The target is subunit F of the A-type ATP synthase from Methanospirillum hungatei JF-1, and the binder is a 65-residue minibinder.

Target sequence: MEIAVIGNSEFILGFRLAGITKTYAAESDEKVVEYVHKVLDDGKIGILVLNSSDMAKIPVRLRTTLENSVHPTVITLGEEEGGLSMRERIKRSVGVDLWK

Starting binder sequence: PSKKEMIDALERRMTENLNRVGDRLARAMREFPEYGKELDALAEQYINGRNNFKEFFRILRKKLL

The two are predicted to dock like this:
Amino acid sequence: MEIAVIGNSEFILGFRLAGITKTYAAESDEKVVEYVHKVLDDGKIGILVLNSSDMAKIPVRLRTTLENSVHPTVITLGEEEGGLSMRERIKRSVGVDLWK
Amino acid sequence: PSKKEMIDALERRMTENLNRVGDRLARAMREFPEYGKELDALAEQYINGRNNFKEFFRILRKKLL
């Protein structure tokens, strides 16, 4: 079972640094759709990671397929805690301790 | 091993990889202050990556456990 990440270069970077190799750099909505189909067809990918903005841009039929998918299990990042900005979520998540 | 134990082990391994990168970045920021602007930009990307990493595991546990 493998993990795949689809998103722009900034989104996938942390996952690549953490050791995930199946990262798909998608810089357009068309590429997101293309890579989603590749991942769905792969069969070995058990977890797919997307951000909420890319999830919102794909056609509703494909989004519904992803939301109902068990294999891969789709993890959508950026689903907020009551509308907190990305900047504020960064501040809350990253302690100064990371830079000891 | 249980699902929880497998997820915990995965998180530990990925965190170790990220910590090594963070240590190298912090060292570079101390040793090469003349590149401070470029290194600050890389640090912001690294920090955003760690936030995505933490959120990934929170949601993964919520879905699988």

The site is largely hydrophobic. One part is a target helix running through Ser9 to Ala18, and the other is a set of strands carrying Ile3, Ile47, Val49 and Thr73 to Leu77. The binder's first helix lies mainly against the end of the target helix, while its second reaches both parts. Every structure and outcome here reflects a computational prediction of the interface, not a laboratory measurement. Substitutions always refer to the binder, and each mutant is built on the running best, initially the starting design.

## Mutant 1: V21E and I59W

Val21, in the binder's first helix, rests against target Leu17, and Ile59, in the second, against target Ile75 and Leu77. Owing to V21E and I59W, the complex is predicted to weaken greatly. No reliable bound arrangement emerges, so there are no new contacts to read. A charge beside leucine or an oversized ring against the strand could be responsible. Neither substitution is kept.

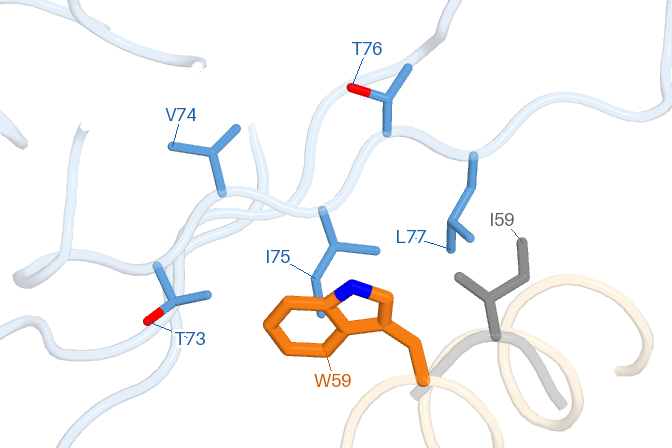
I59W beside target Thr73 to Leu77, with the old side chain in gray, the new one in orange and target residues in blue. Only one of the repeated predictions is pictured each time, with dashes for its possible hydrogen bonds; the description keeps to bonds found in a majority of the models.

## Mutant 2: N52I and L64Q

In the second helix, binder Asn52 contacts target Phe15, and Leu64 grazes target Thr73. Against the target, this variant is predicted to perform on par with the running best. Ile52 reaches both target Phe11 and Phe15, but other contacts come and go, perhaps offsetting any benefit. The starting design stays.

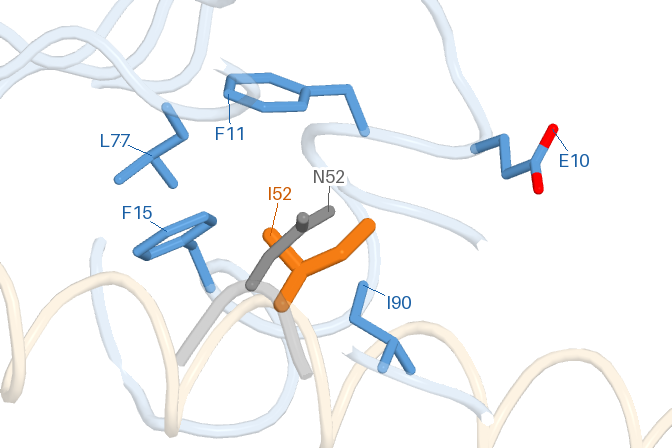
N52I with target Glu10, Phe11, Phe15, Leu77 and Ile90.

## Mutant 3: L10W and R58Y

Binder Leu10, in the first helix, touches target Ile3, while Arg58, in the second, only brushes target Glu79. Compared with the running best, L10W and R58Y produce slightly tighter predicted binding. Trp10 reaches target Met1 and Ile47, and Tyr58 makes no lasting contact. The larger ring at position 10 may cover more hydrophobic surface, though the two effects cannot be separated. Both are carried forward.

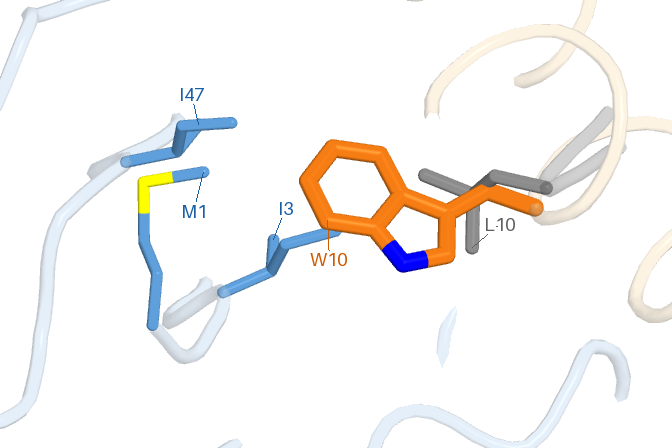
L10W with target Met1, Ile3 and Ile47.

## Mutant 4: K3L and Q45R

Lys3, near the start of the binder's first helix, has no stable target partner, and Gln45, in the second, leans on target Leu13. K3L and Q45R probably leave the binder holding the target more tightly, as modelled. Arg45 keeps the Leu13 contact and forms a salt bridge with target Glu10, while Leu3 stays off the interface. The charge pair is a tempting explanation, but salt bridges can add little when water competes for the charges, and neither change is tested alone here. Both are kept.

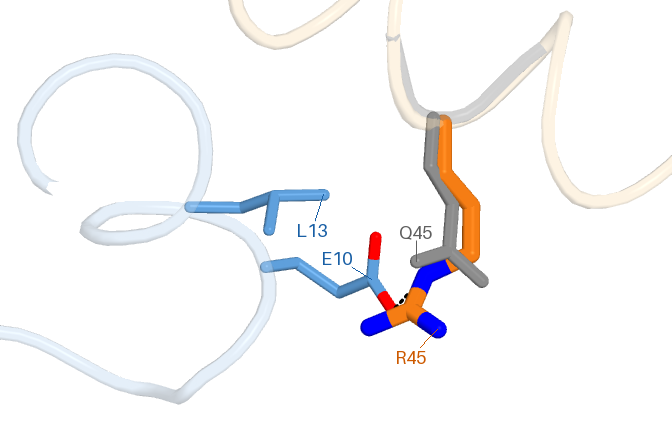
Q45R with target Glu10 and Leu13, the old binder overlaid on the new pose.

## Mutant 5: W10L, L42M and N52I

Binder Trp10 currently covers target Met1, Ile3 and Ile47. In the second helix, Leu42 has no regular target contact, and Asn52 touches target Phe15 and hydrogen-bonds to target Arg87. As long as these three substitutions are included, the binder is expected to outbind the running best slightly. Leu10 only skims Ile3, Met42 stays clear of the target, and Ile52 meets target Phe11 and Phe15. Isoleucine plausibly suits those aromatic rings, but it brought no net gain in mutant 2 and cannot take sole credit. All three are retained.

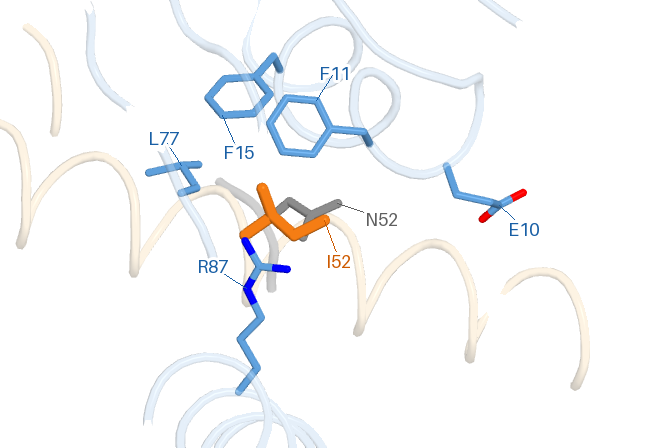
N52I with target Glu10, Phe11, Phe15, Leu77 and Arg87.

## Mutant 6: F53V

Phe53, in the binder's second helix, sits against target Ala18. It seems that F53V, placed in the running best, is favorable to predicted binding. Val53 lies against target Gly14 and Phe15 instead. Glycine leaves a shallow hollow on a helix surface, and an aliphatic side chain likely fits there more easily than a large, rigid ring. F53V joins the running best.

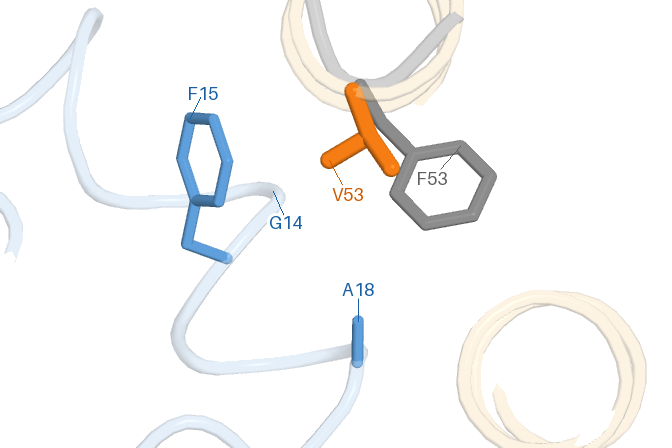
F53V with target Gly14, Phe15 and Ala18.

## Mutant 7: M6A and E55Q

Binder Met6, in the first helix, grazes target Met1. Glu55, in the second, contacts target Leu77 and hydrogen-bonds to the backbone of target Gly78. With M6A and E55Q, the modelled complex stays about as strong as before. Ala6 loses the marginal contact, while Gln55 preserves both interactions, suggesting that they need no negative charge. Neither change is adopted.

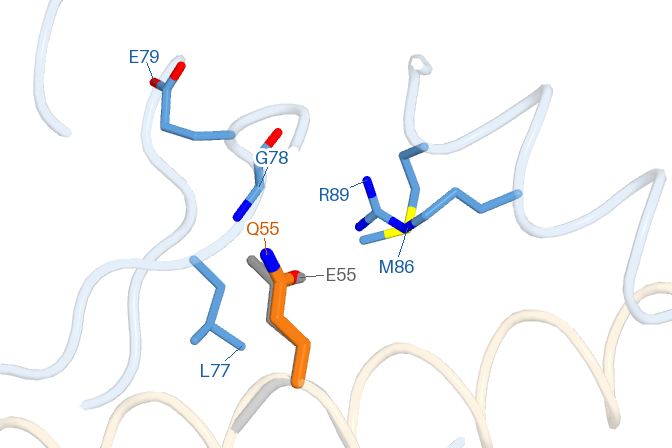
E55Q with target Leu77, Gly78, Glu79, Met86 and Arg89, the old binder overlaid on the new pose.

## Mutant 8: R45Q

Binder Arg45 pairs with target Glu10 and touches target Leu13. Against the target, the R45Q variant is computed to perform about as well as the running best. Gln45 has only a faint contact with Leu13, but binder Asn48 now hydrogen-bonds to Glu10. The salt bridge appears dispensable in this background, possibly because that neighbor compensates. Arg45 stays.

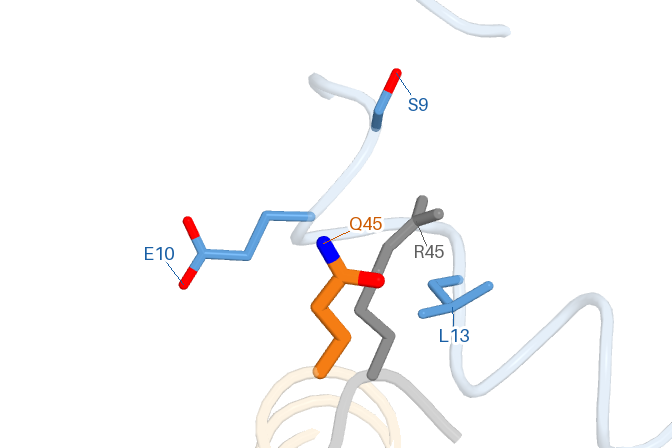
R45Q with target Ser9, Glu10 and Leu13.

## Mutant 9: N17W, E55N and F56M

Binder Asn17, in the first helix, hydrogen-bonds to the target backbone at Ala18, as Glu55 does at Gly78. Phe56, in the second helix, nestles among target Phe15, Ile47, Val49, Ile75 and Leu77. Compared with the running best, these substitutions produce far looser predicted binding. The binder can no longer be placed with confidence. Losing the central aromatic ring is a plausible cause, but so is disturbing the backbone hydrogen bonds. All three are discarded.

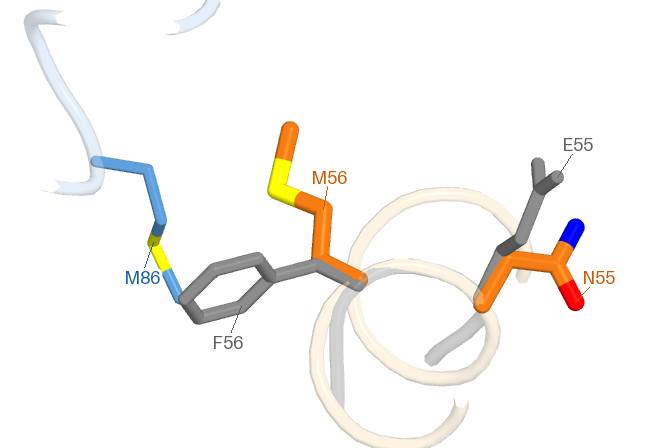
F56M and E55N with target Met86, the old binder overlaid on the new pose.

## Mutant 10: V21A and R45Q

Binder Val21 touches target Leu17, and Arg45 engages target Glu10 and Leu13. V21A and R45Q probably leave predicted binding just as tight. Ala21 still reaches Leu17, so a small nonpolar side chain seems sufficient, and binder Asn48 again picks up Glu10. The running best is unchanged.

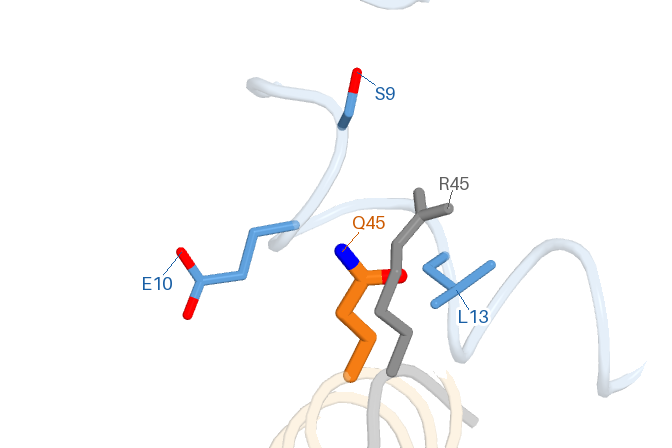
R45Q beside target Ser9, Glu10 and Leu13.

## Mutant 11: R27E, V53I and E55Q

Binder Arg27, in the first helix, has no persistent target contact. Val53 meets target Gly14 and Phe15, and Glu55 meets target Leu77 and Gly78. With these substitutions included, the binder is expected to track the running best closely. Ile53 and Gln55 keep the same partners, and Gln55 adds a hydrogen bond to the backbone of target Gly82. The charge reversal is presumably tolerated because Glu27 remains off the interface. None is carried forward.

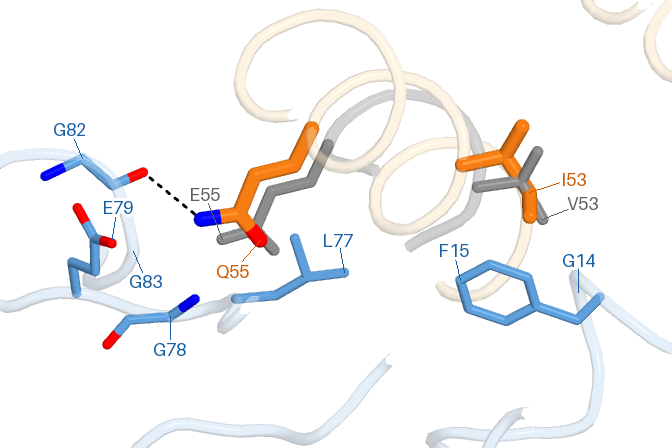
E55Q and V53I with target Gly14, Phe15, Leu77, Gly78, Glu79, Gly82 and Gly83.

## Mutant 12: R24M and I59V

Binder Arg24, in the first helix, lacks a steady partner, whereas Ile59 lies on target Ile75 and Leu77. It seems that R24M and I59V together are inconsequential for predicted binding. Met24 remains unengaged, and Val59 touches the same strand residues, suggesting that this position can spare a methyl group. The running best stands.

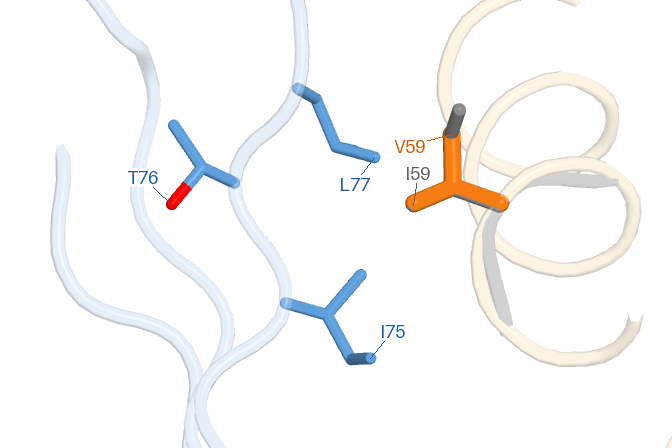
I59V with target Ile75, Thr76 and Leu77, the old binder overlaid on the new pose.

## Mutant 13: R45H

Binder Arg45 spans target Leu13 and Glu10, its salt-bridge partner. With R45H, the complex is predicted to hold much as before. His45 hydrogen-bonds to Glu10 and no longer reaches Leu13, so a shorter polar residue apparently serves equally well. R45H is not adopted.

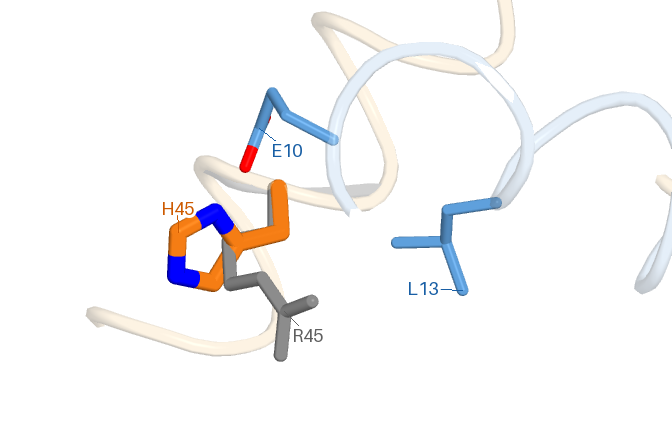
R45H with target Glu10 and Leu13, the old binder overlaid on the new pose.

## Mutant 14: V53L

Binder Val53 occupies the surface over target Gly14 and Phe15. Against the target, the V53L variant is predicted to match the running best. Leu53 keeps both partners, which suggests that aliphatic character matters more here than where the side chain branches. Val53 remains.

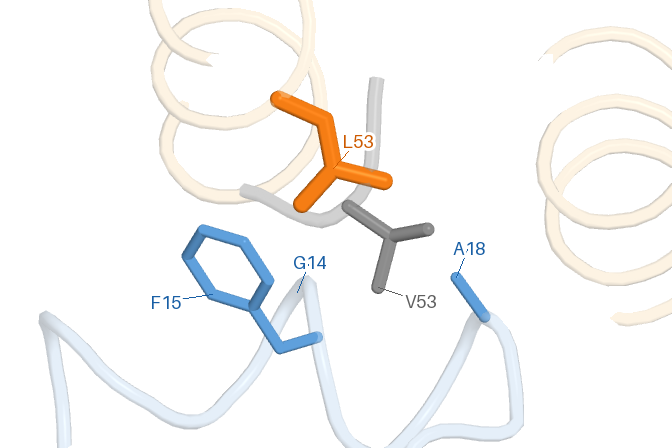
V53L with target Gly14, Phe15 and Ala18.

## Mutant 15: L18E and I59Y

Binder Leu18, in the first helix, presses against target Gly14, Leu17 and Ala18, and Ile59 against target Ile75 and Leu77. Compared with the running best, L18E and I59Y produce much looser computed binding. No dependable pose is found. As in mutant 1, a glutamate facing the hydrophobic target helix accompanies a bulky aromatic facing the strand, so buried charge, crowding or both may be to blame. Both changes are dropped.

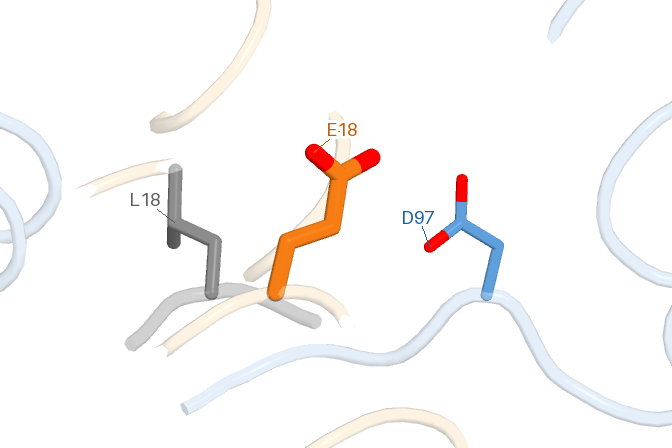
L18E with target Asp97, the old binder overlaid on the new pose.

## Mutant 16: V21I and E55M

Binder Val21 contacts target Leu17, while Glu55 touches target Leu77 and bonds to the Gly78 backbone. V21I and E55M probably leave the binder attached just as tightly, according to the prediction. Ile21 stays on Leu17. Met55 gives up the hydrogen bond and moves to target Met86 and Ile90, where hydrophobic contact may make up the difference. Neither is kept.

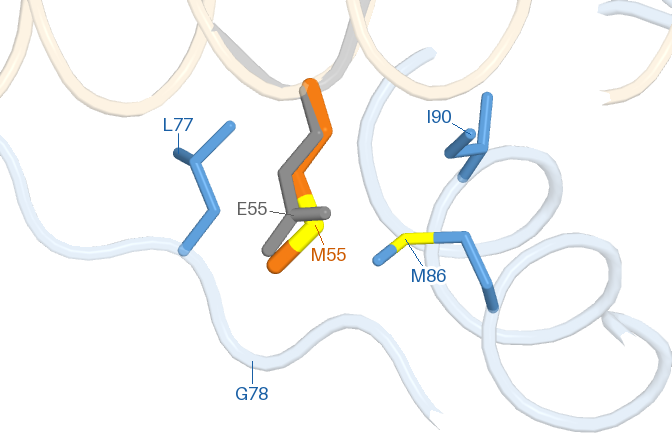
E55M with target Leu77, Gly78, Met86 and Ile90, the old binder overlaid on the new pose.

## Mutant 17: R45N

Here a short amide replaces binder Arg45, which reaches target Glu10 and Leu13. As long as R45N is included, the binder is expected to stay close to the running best. Asn45 hardly reaches Leu13, and binder Asn48 hydrogen-bonds to Glu10, again implying that the salt bridge is optional. Arg45 is retained.

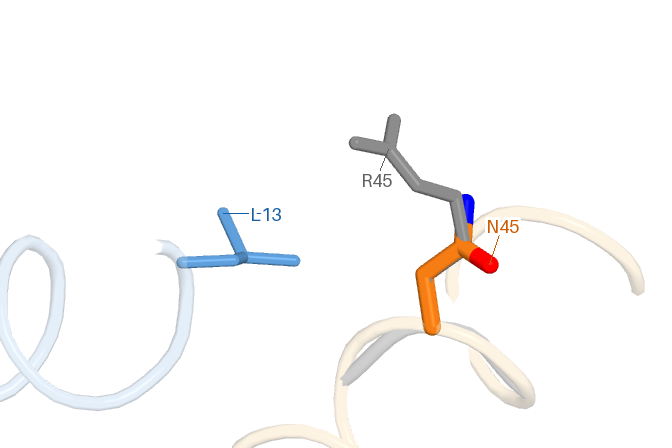
R45N with target Leu13, the old binder overlaid on the new pose.

## Mutant 18: R45Q and V53I

Both binder positions face the target helix, Arg45 at its Glu10 and Leu13, and Val53 at its Gly14 and Phe15. It seems that R45Q and V53I, placed in the running best, make little difference to predicted binding. Gln45 only brushes Leu13, and Ile53 keeps valine's contacts, consistent with the tolerance already seen at each position. Neither is adopted.

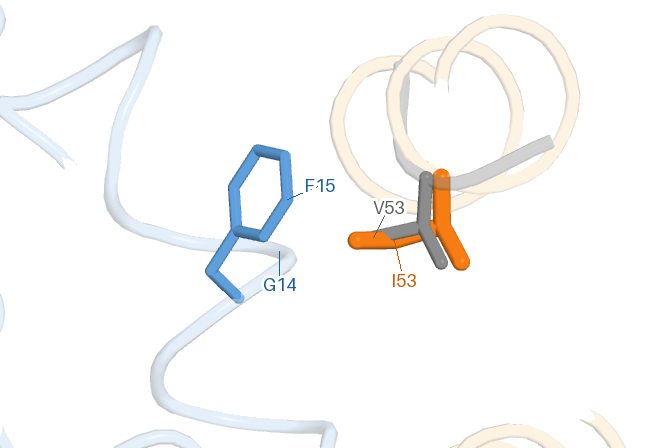
V53I with target Gly14 and Phe15, the old binder overlaid on the new pose.

## What the target wants

The best design overall is mutant 6, which is predicted to bind far better than the start and differs from it by K3L, L42M, Q45R, N52I, F53V and R58Y.

Final binder sequence: PSLKEMIDALERRMTENLNRVGDRLARAMREFPEYGKELDAMAERYINGRNIVKEFFYILRKKLL

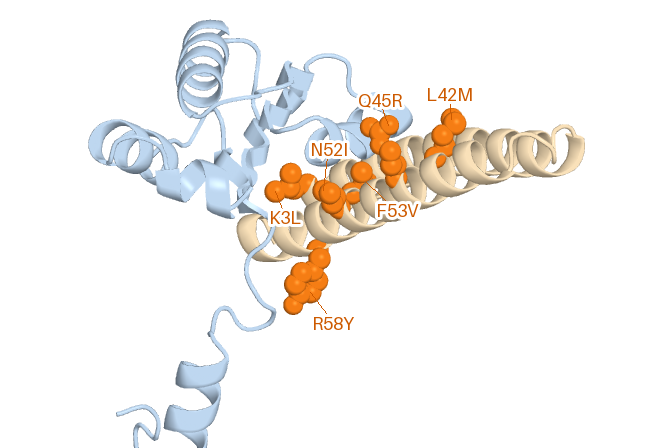
The whole final complex, with the target in pale blue, the binder in pale orange and side chains that differ from the start as orange spheres.

The predictions favor a closely fitted hydrophobic face spanning the target's helix and strands. In the binder's first helix, Met14, Leu18 and Val21 cover the region around target Leu17 and Ala18, and Leu10 meets target Ile3. In the second, Ile52 lies against target Phe11 and Phe15, Phe56 sits between the target's helix and strands, and Ile59 and Leu60 cover target Ile75. Binder Asn17, Glu55 and Lys63 add hydrogen bonds to the target backbone.

The clearest preference is at binder position 53, over target Gly14, where valine is favored over phenylalanine and isoleucine or leucine does about as well as valine. Position 21 accepts alanine, valine or isoleucine, and position 59 isoleucine or valine. Position 45 takes several polar residues without needing a salt bridge, and position 55 tolerates glutamine or methionine.

The predictions disfavor glutamate at binder position 18 or 21 combined with a large aromatic at 59, and likewise the joint replacement of Asn17, Glu55 and Phe56. Those losses cannot be assigned to single residues, so the cautious course is to keep Asn17 and Phe56, and to keep both charge and extra bulk out of the hydrophobic center.